# Fitting a nanobody to a colicin E5-related ribonuclease

This site on a bacterial colicin E5-related ribonuclease mixes lysines and arginines with exposed aliphatic and aromatic side chains. A binder has to cover the greasy parts without burying a charge or polar group that lacks a partner.

Target: MGGVTKRVTTQFEKKIEKQMGKRGWDKDSVNSTIESPHKTVSTRDTRWNSDGTRRDEPATAYIREDGHYVVRNDNDGTIVQISNLNKADWRSPFE

Starting nanobody: EVQLVESGGGLVQAGGSLRLSCVASGISIGDSELAWYRQPPGNERDWVATISNVIIAYADSVKGRFTVSRDNAKNTLYLQMNSLEPEDTATYYCWDQDEDIWGQGTLVTVSS

Computed backbone of the complex, before any changes:
């Protein structure tokens, strides 16, 4: 029997959690974008660890129809980047 | 206070190369989404390239000719511009999306 699919729990990197409201996001809009994106793009999470080592982990950019996006680390569900919905001059790097 | 300061612009012949720098203070660029934009004379500001820990992307018009990079030890963002064309003439700005801060710009003029 196909058994249970393990879901990756969504969590927020500390900087992103502090800034998301200022950037026009809340937890519901982030989750909605992940659940129902216009498109997705595979990428890598290459954040630096505090010990100076560098990550190289799979991540997914979840992209809205307007090009705004959320990036989530596929392994641990951490939201590692969001675009700024309040920035008028912004141009999506995924368009 | 976060500041971004661009340098490296100048006059260059078509086919030539320039390397632009953007020195950041008040933040660590290793944690930011940073971008290069350019504004040709009399035109709107256009996106050029983006780099972060999860994104490296280029506008189609510069792909293959320009390379964005950063040096975290120097807290500096770079744009290597090769095979320059007159259409690349613009003021080039660096931008930190996370702080919503722009640099002052550096002028690049490409003569034919």
């Amino acid at each position: 029997m196909g058994g249970v699919t393990k879901r990756v729990t969504t969590q927020f990197e500390k900087k992103i959690e502090k800034q998301m409201g200022k950037r026009g996001w809340d937890k519901d809009s982030v989750n909605s974008t992940i659940e129902s994106p216009h498109k997705t793009v595979s990428t890598r999470d290459t954040r630096w660890n505090s010990d100076g080592t560098r990550r190289d982990e799979p991540a997914t950019a979840y992209i809205r129809e307007d090009g705004h996006y959320v990036v989530r680390n596929d392994n641990d569900g951490t939201i590692v980047q969001i675009s700024n919905l309040n920035k008028a001059d912004w141009r999506s790097p995924f368009e | 206070e976060v500041q971004l300061v661009e340098s490296g612009g100048g006059l260059v012949q078509a086919g030539g190369s320039l390397r632009l720098s953007c020195v950041a203070s008040g933040i660590s660029i290793g944690d930011s989404e940073l971008a290069w934009y350019r504004q040709p004379p009399g035109n709107e500001r256009d996106w050029v390239a983006t780099i972060s820990n999860v994104i490296i992307a280029y506008a189609d018009s510069v792909k293959g000719r320009f390379t964005v990079s950063r040096d975290n030890a120097k807290n500096t963002l770079y744009l290597q511009m090769n095979s320059l064309e007159p259409e690349d003439t613009a003021t080039y700005y660096c931008w930190d999306q996370d702080e919503d801060i722009w640099g002052q710009g550096t002028l690049v003029t490409v003569s034919s």

Numbering is sequential along each chain, not an antibody scheme. All structures and binding effects here are computed rather than measured, so they may be mistaken. Each mutant is compared with the reference, the best design so far.

## 1. D98F

The binder's Asp98, in CDR3, forms salt bridges with target Lys15 and Arg23. Phenylalanine is predicted to be tolerated, leaving the reference unchanged. The ring packs against Arg23, while binder Asp31 picks up a salt bridge to Lys15, which may offset the lost charge.

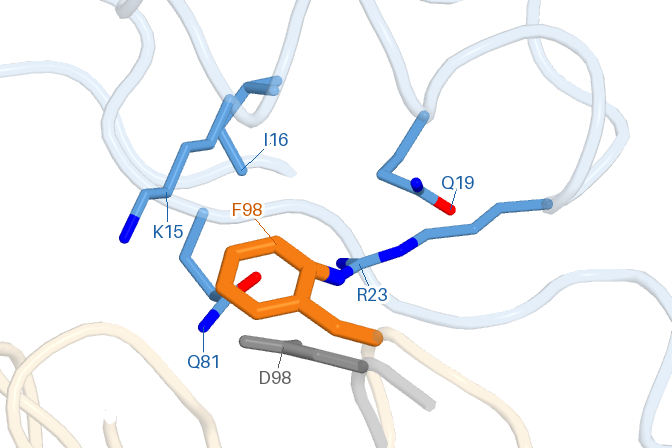
D98F near target Lys15 and Arg23, with the old side chain gray, the new one orange and target residues blue. The close-ups each come from a single predicted structure, whose polar contacts are dashed; the text goes by what most predictions agree on, which may be fewer bonds.

## 2. N53M

In CDR2, Asn53 hydrogen-bonds through its backbone to target Thr46 and rests against Thr46 and Arg47. This substitution is predicted to be damaging. The mutant has no reliable docked arrangement, so the cause is unclear.

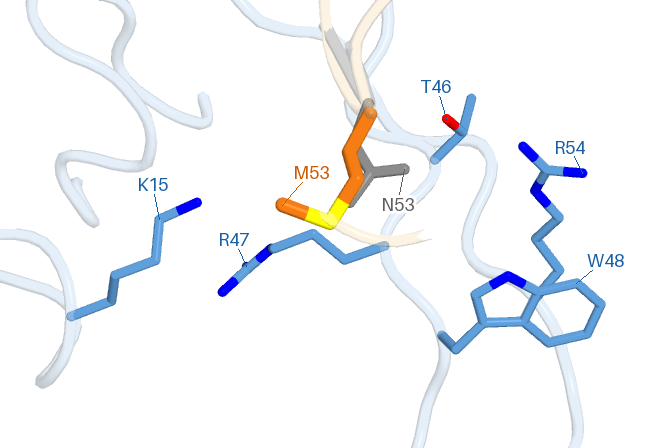
N53M beside target Thr46, Arg47 and Trp48.

## 3. V54D and Q97T

CDR2's Val54 sits against target Val71, Val80 and Gln81, while CDR3's Gln97 hydrogen-bonds to target Trp90 and the Asn84 backbone. The prediction is severely damaging, with no convincing complex. A carboxylate among valines could be costly, but so could losing glutamine's bonds.

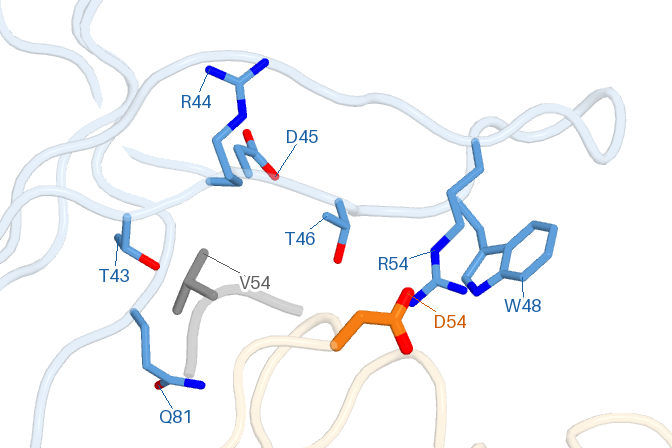
V54D near target Thr43, Thr46 and Gln81, with the mutant overlaid on the reference pose.

## 4. V54I and D100N

Val54, on that same target patch, gains a carbon, and CDR3's Asp100 gives up the charge that pairs with target Lys87. Together they are predicted to be highly damaging. The binding mode becomes uncertain, and crowding cannot be separated from charge loss as the cause.

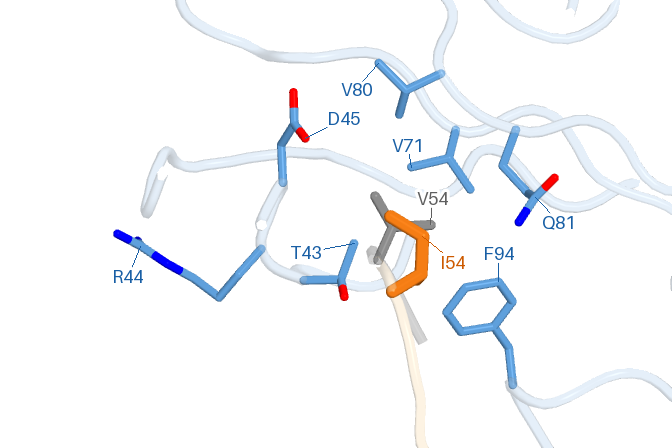
V54I among target Val71, Val80 and Gln81.

## 5. S32T and D98S

Ser32 in CDR1 only grazes target Lys15, whereas Asp98 pairs with both Lys15 and Arg23. The model predicts a tolerated pair, and the reference stays. Thr32 makes no lasting contact and Ser98 just brushes Arg23. Possible compensation comes from binder Ser52 bonding to target Gln81 and binder Asn72 meeting target Trp48.

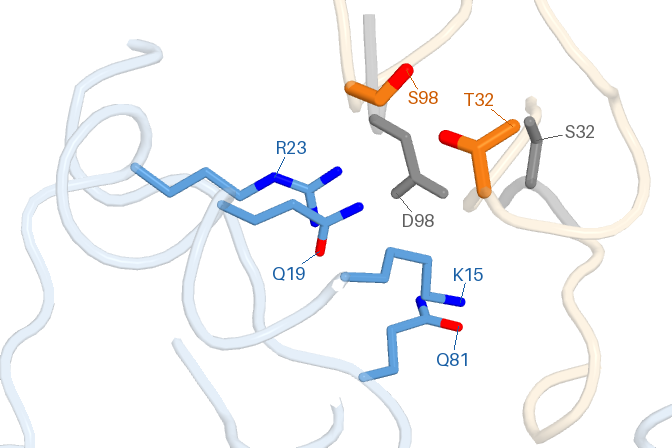
D98S and S32T near target Lys15 and Arg23.

## 6. D100R

This reverses the charge of Asp100, the binder's partner for target Lys87. The predicted effect is strongly damaging. No dependable pose emerges, plausibly because an attraction has become a repulsion between two cations.

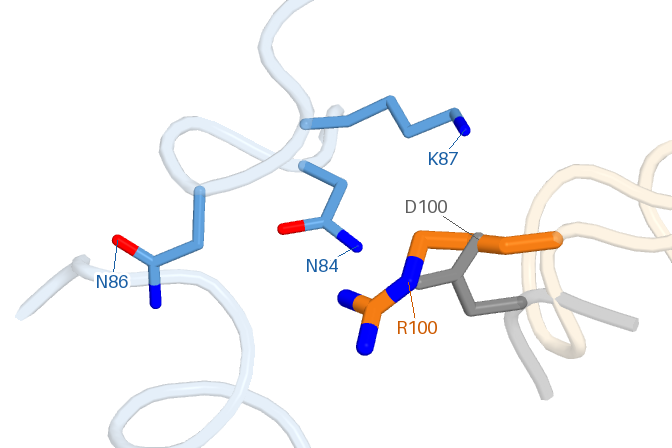
D100R near target Asn84 and Lys87.

## 7. D31Q and N53W

The backbone of CDR1's Asp31 bonds to target Lys15, and Asn53 lies along target Thr46 and Arg47. The combination is predicted to be damaging. Gln31 bonds to the target's Trp48 backbone, and Trp53 keeps the Thr46 bonds while reaching Glu13 and Val80. Binder Thr50 loses target Pro93, so the added contacts may come at the expense of fit elsewhere.

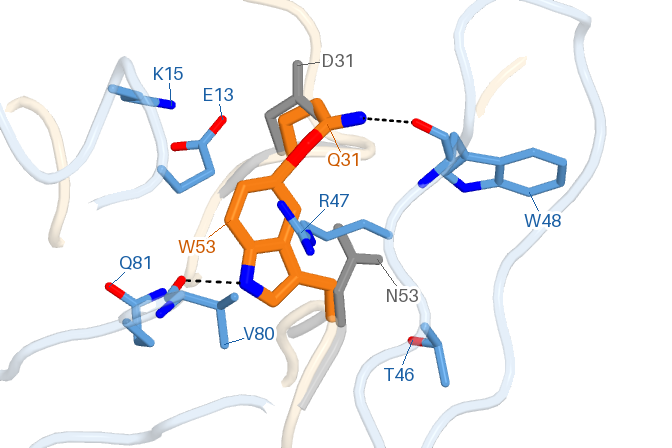
N53W and D31Q near target Thr46, Trp48 and Val80.

## 8. S52V

Ser52 in CDR2 has no persistent contact with the target. Valine is predicted to be advantageous, and this mutant becomes the reference. Val52 packs on target Pro93, probably a better match for a nonpolar side chain than for a hydroxyl. The whole binder also shifts: Asp31 trades target Lys15 for Arg47, Glu33 settles against target Tyr69, and Asn53 bonds to the target's Arg44 backbone.

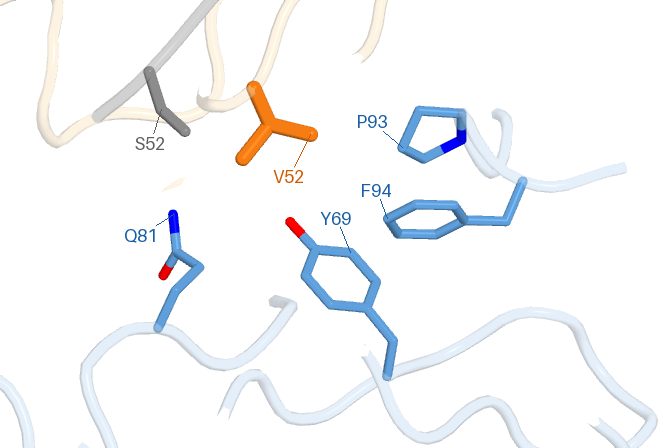
S52V near target Tyr69, Pro93 and Phe94.

## 9. S32D and N53L

Ser32 lightly touches target Lys15 and Gln81, and Asn53 has its bond to the Arg44 backbone. Predicted to be advantageous, both substitutions carry forward. Asp32 forms a salt bridge with Lys15, as does binder Glu99, and Leu53 packs on target Val71. Charge pairing and hydrophobic contact are both plausible contributors, but neither substitution is tested alone.

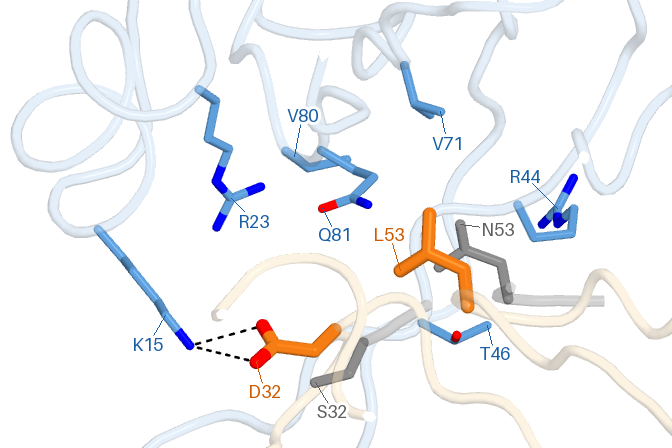
N53L and S32D near target Val71 and Lys15.

## 10. L53Y

The binder's Leu53, resting on target Val71, becomes a larger, hydroxyl-bearing aromatic. This is damaging in the prediction. Tyr53 instead contacts target Asp45, Val80 and Gln81 and bonds to the Val80 backbone, while binder Asp98 loses a backbone bond to target Asn84. Accommodating the phenol may disturb the wider interface.

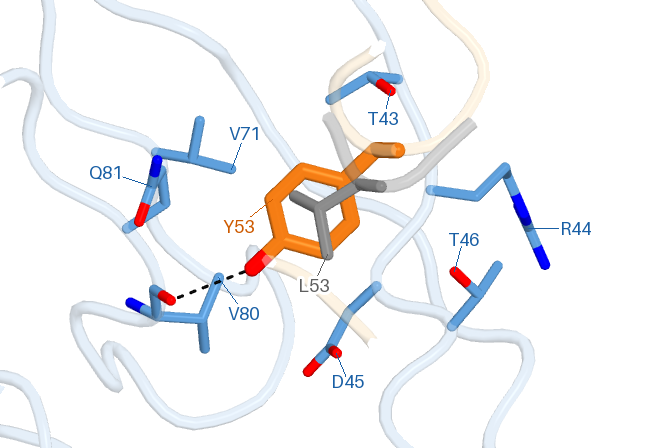
L53Y among target Asp45, Val71, Val80 and Gln81.

## 11. Q97Y and D100W

Gln97 now only skims target Asn84, Lys87, Trp90 and Arg91, while Asp100 still pairs with Lys87. Two aromatics here are predicted to be very damaging, and no trustworthy complex results. Every mutant lacking Asp100 has fared similarly, though added bulk could also matter.

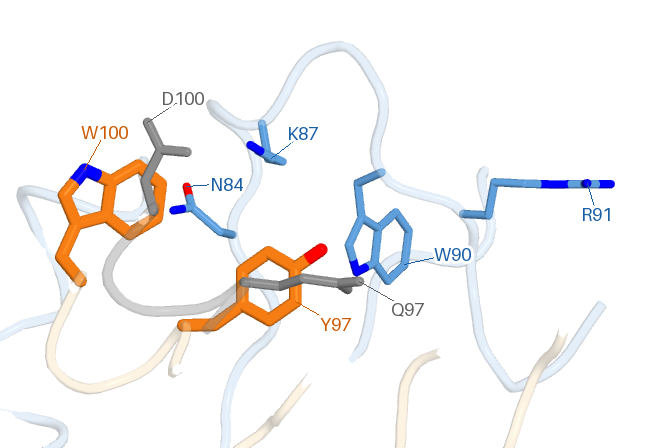
Q97Y and D100W near target Lys87 and Trp90.

## 12. S28L

Ser28 in CDR1 reaches target Lys15 through a backbone hydrogen bond. Leucine is predicted to be tolerated and is not retained. It makes no steady target contact, suggesting a peripheral position.

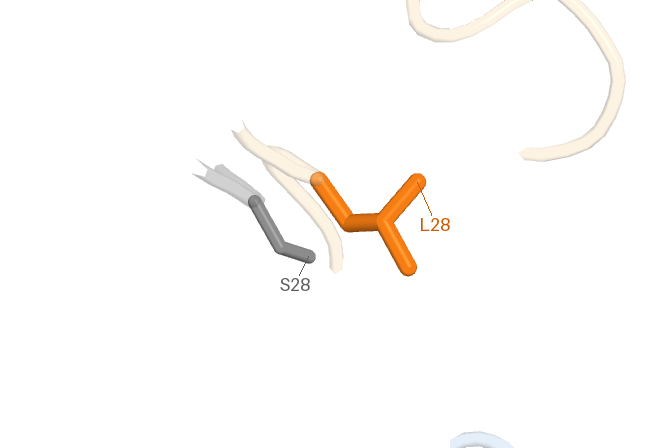
S28L, with no target residue close enough to draw.

## 13. L53F

Leu53, the binder's contact with target Val71, becomes a ring without a hydroxyl. The substitution is predicted to be tolerated, so leucine stays. Phe53 lies against target Thr46, Arg47, Val80 and Gln81, apparently an even trade. The contrast with tyrosine suggests that its hydroxyl was the liability.

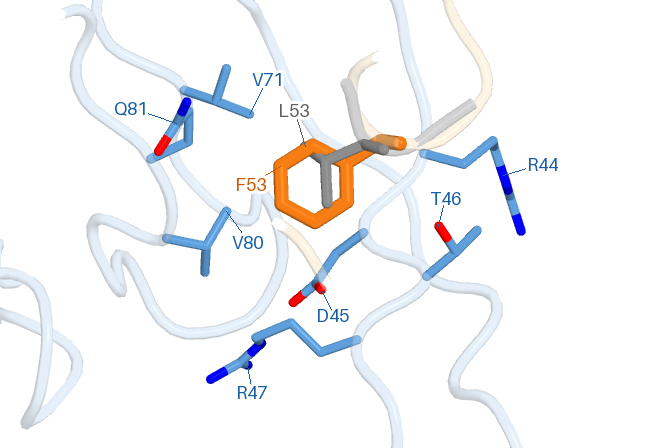
L53F near target Thr46, Arg47, Val80 and Gln81.

## 14. D31N

Asp31 packs against target Arg47 without forming a salt bridge. The neutral amide is predicted to be advantageous and joins the reference. Asn31 keeps that packing, bonds to the target's Trp48 backbone and uses its own backbone to bond to target Gln81. Unlike aspartate, its side chain can donate hydrogen bonds, which may suit this loop.

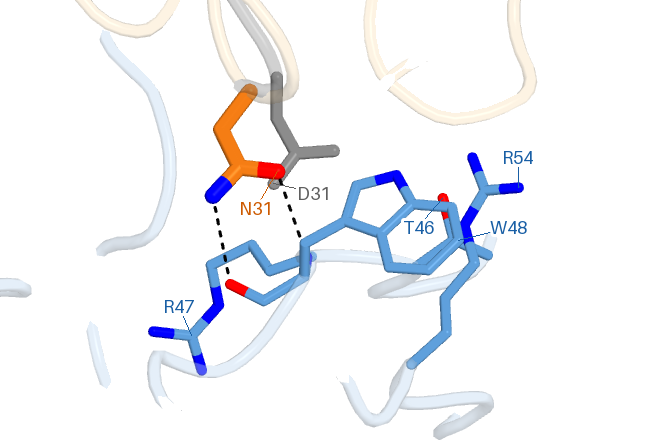
D31N beside target Arg47 and Trp48.

## 15. D98Q

Asp98 currently forms a salt bridge with target Arg23 and a hydrogen bond with target Gln81. Here the prediction is damaging. Gln98 still packs on Arg23 but loses both polar interactions. Since phenylalanine and serine were tolerated earlier, these interactions may matter more in the shifted pose.

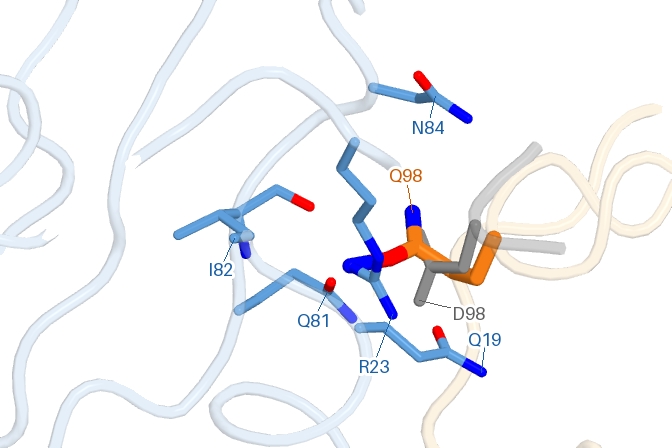
D98Q near target Arg23 and Gln81.

## 16. L53F

With Asn31 in place, Leu53 still rests on target Val71. Phenylalanine is again predicted to be tolerated and is not kept. It contacts target Thr46, Arg47, Val80 and Gln81 as before, so touching more residues seems to bring no net gain.

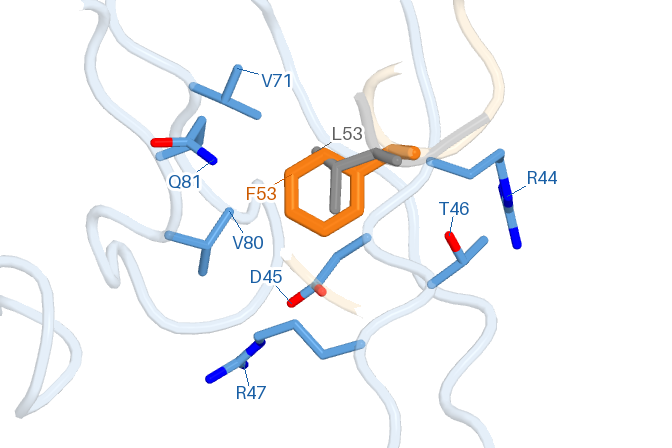
L53F near target Thr46, Arg47 and Val80 in the Asn31 background.

## What the predictions favor

The best design carries D31N, S32D, S52V and N53L. It has a confidently modelled interface and is predicted to be far better than the start.

Final nanobody: EVQLVESGGGLVQAGGSLRLSCVASGISIGNDELAWYRQPPGNERDWVATIVLVIIAYADSVKGRFTVSRDNAKNTLYLQMNSLEPEDTATYYCWDQDEDIWGQGTLVTVSS

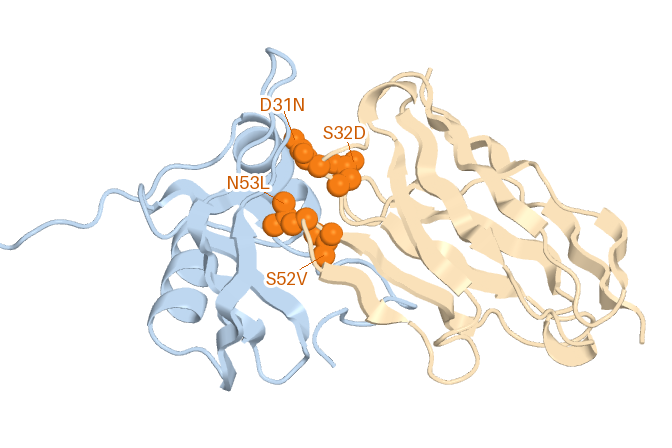
The final complex, with the target pale blue, the binder pale orange and the changed side chains as orange spheres.

The predictions favor acids facing the target's cations: binder Asp32 and Glu99 at Lys15, Asp98 at Arg23, and Asp100 against Lys87. Position 31 is the exception, preferring asparagine to aspartate beside target Arg47 and Trp48.

CDR2 supplies a mostly aliphatic surface. Binder Val52 ends up against target Gln81, Leu53 on Val71, Val54 on Thr46, Ile55 on Phe94, and Thr50 and Ala57 on Pro93. Binder Glu33, Tyr37, Trp47 and Trp95 add hydrogen bonds and packing around target Tyr69 and the Lys87–Arg91 loop, though these positions are never varied.

Avoid replacing Asp100, especially with a positive charge, and keep Asp98 in the final pose. At position 53, leucine or phenylalanine is favored, while methionine and tyrosine fare worse. Treat Val54 and Gln97 cautiously, since they are only changed in double mutants, all predicted to be severely damaging.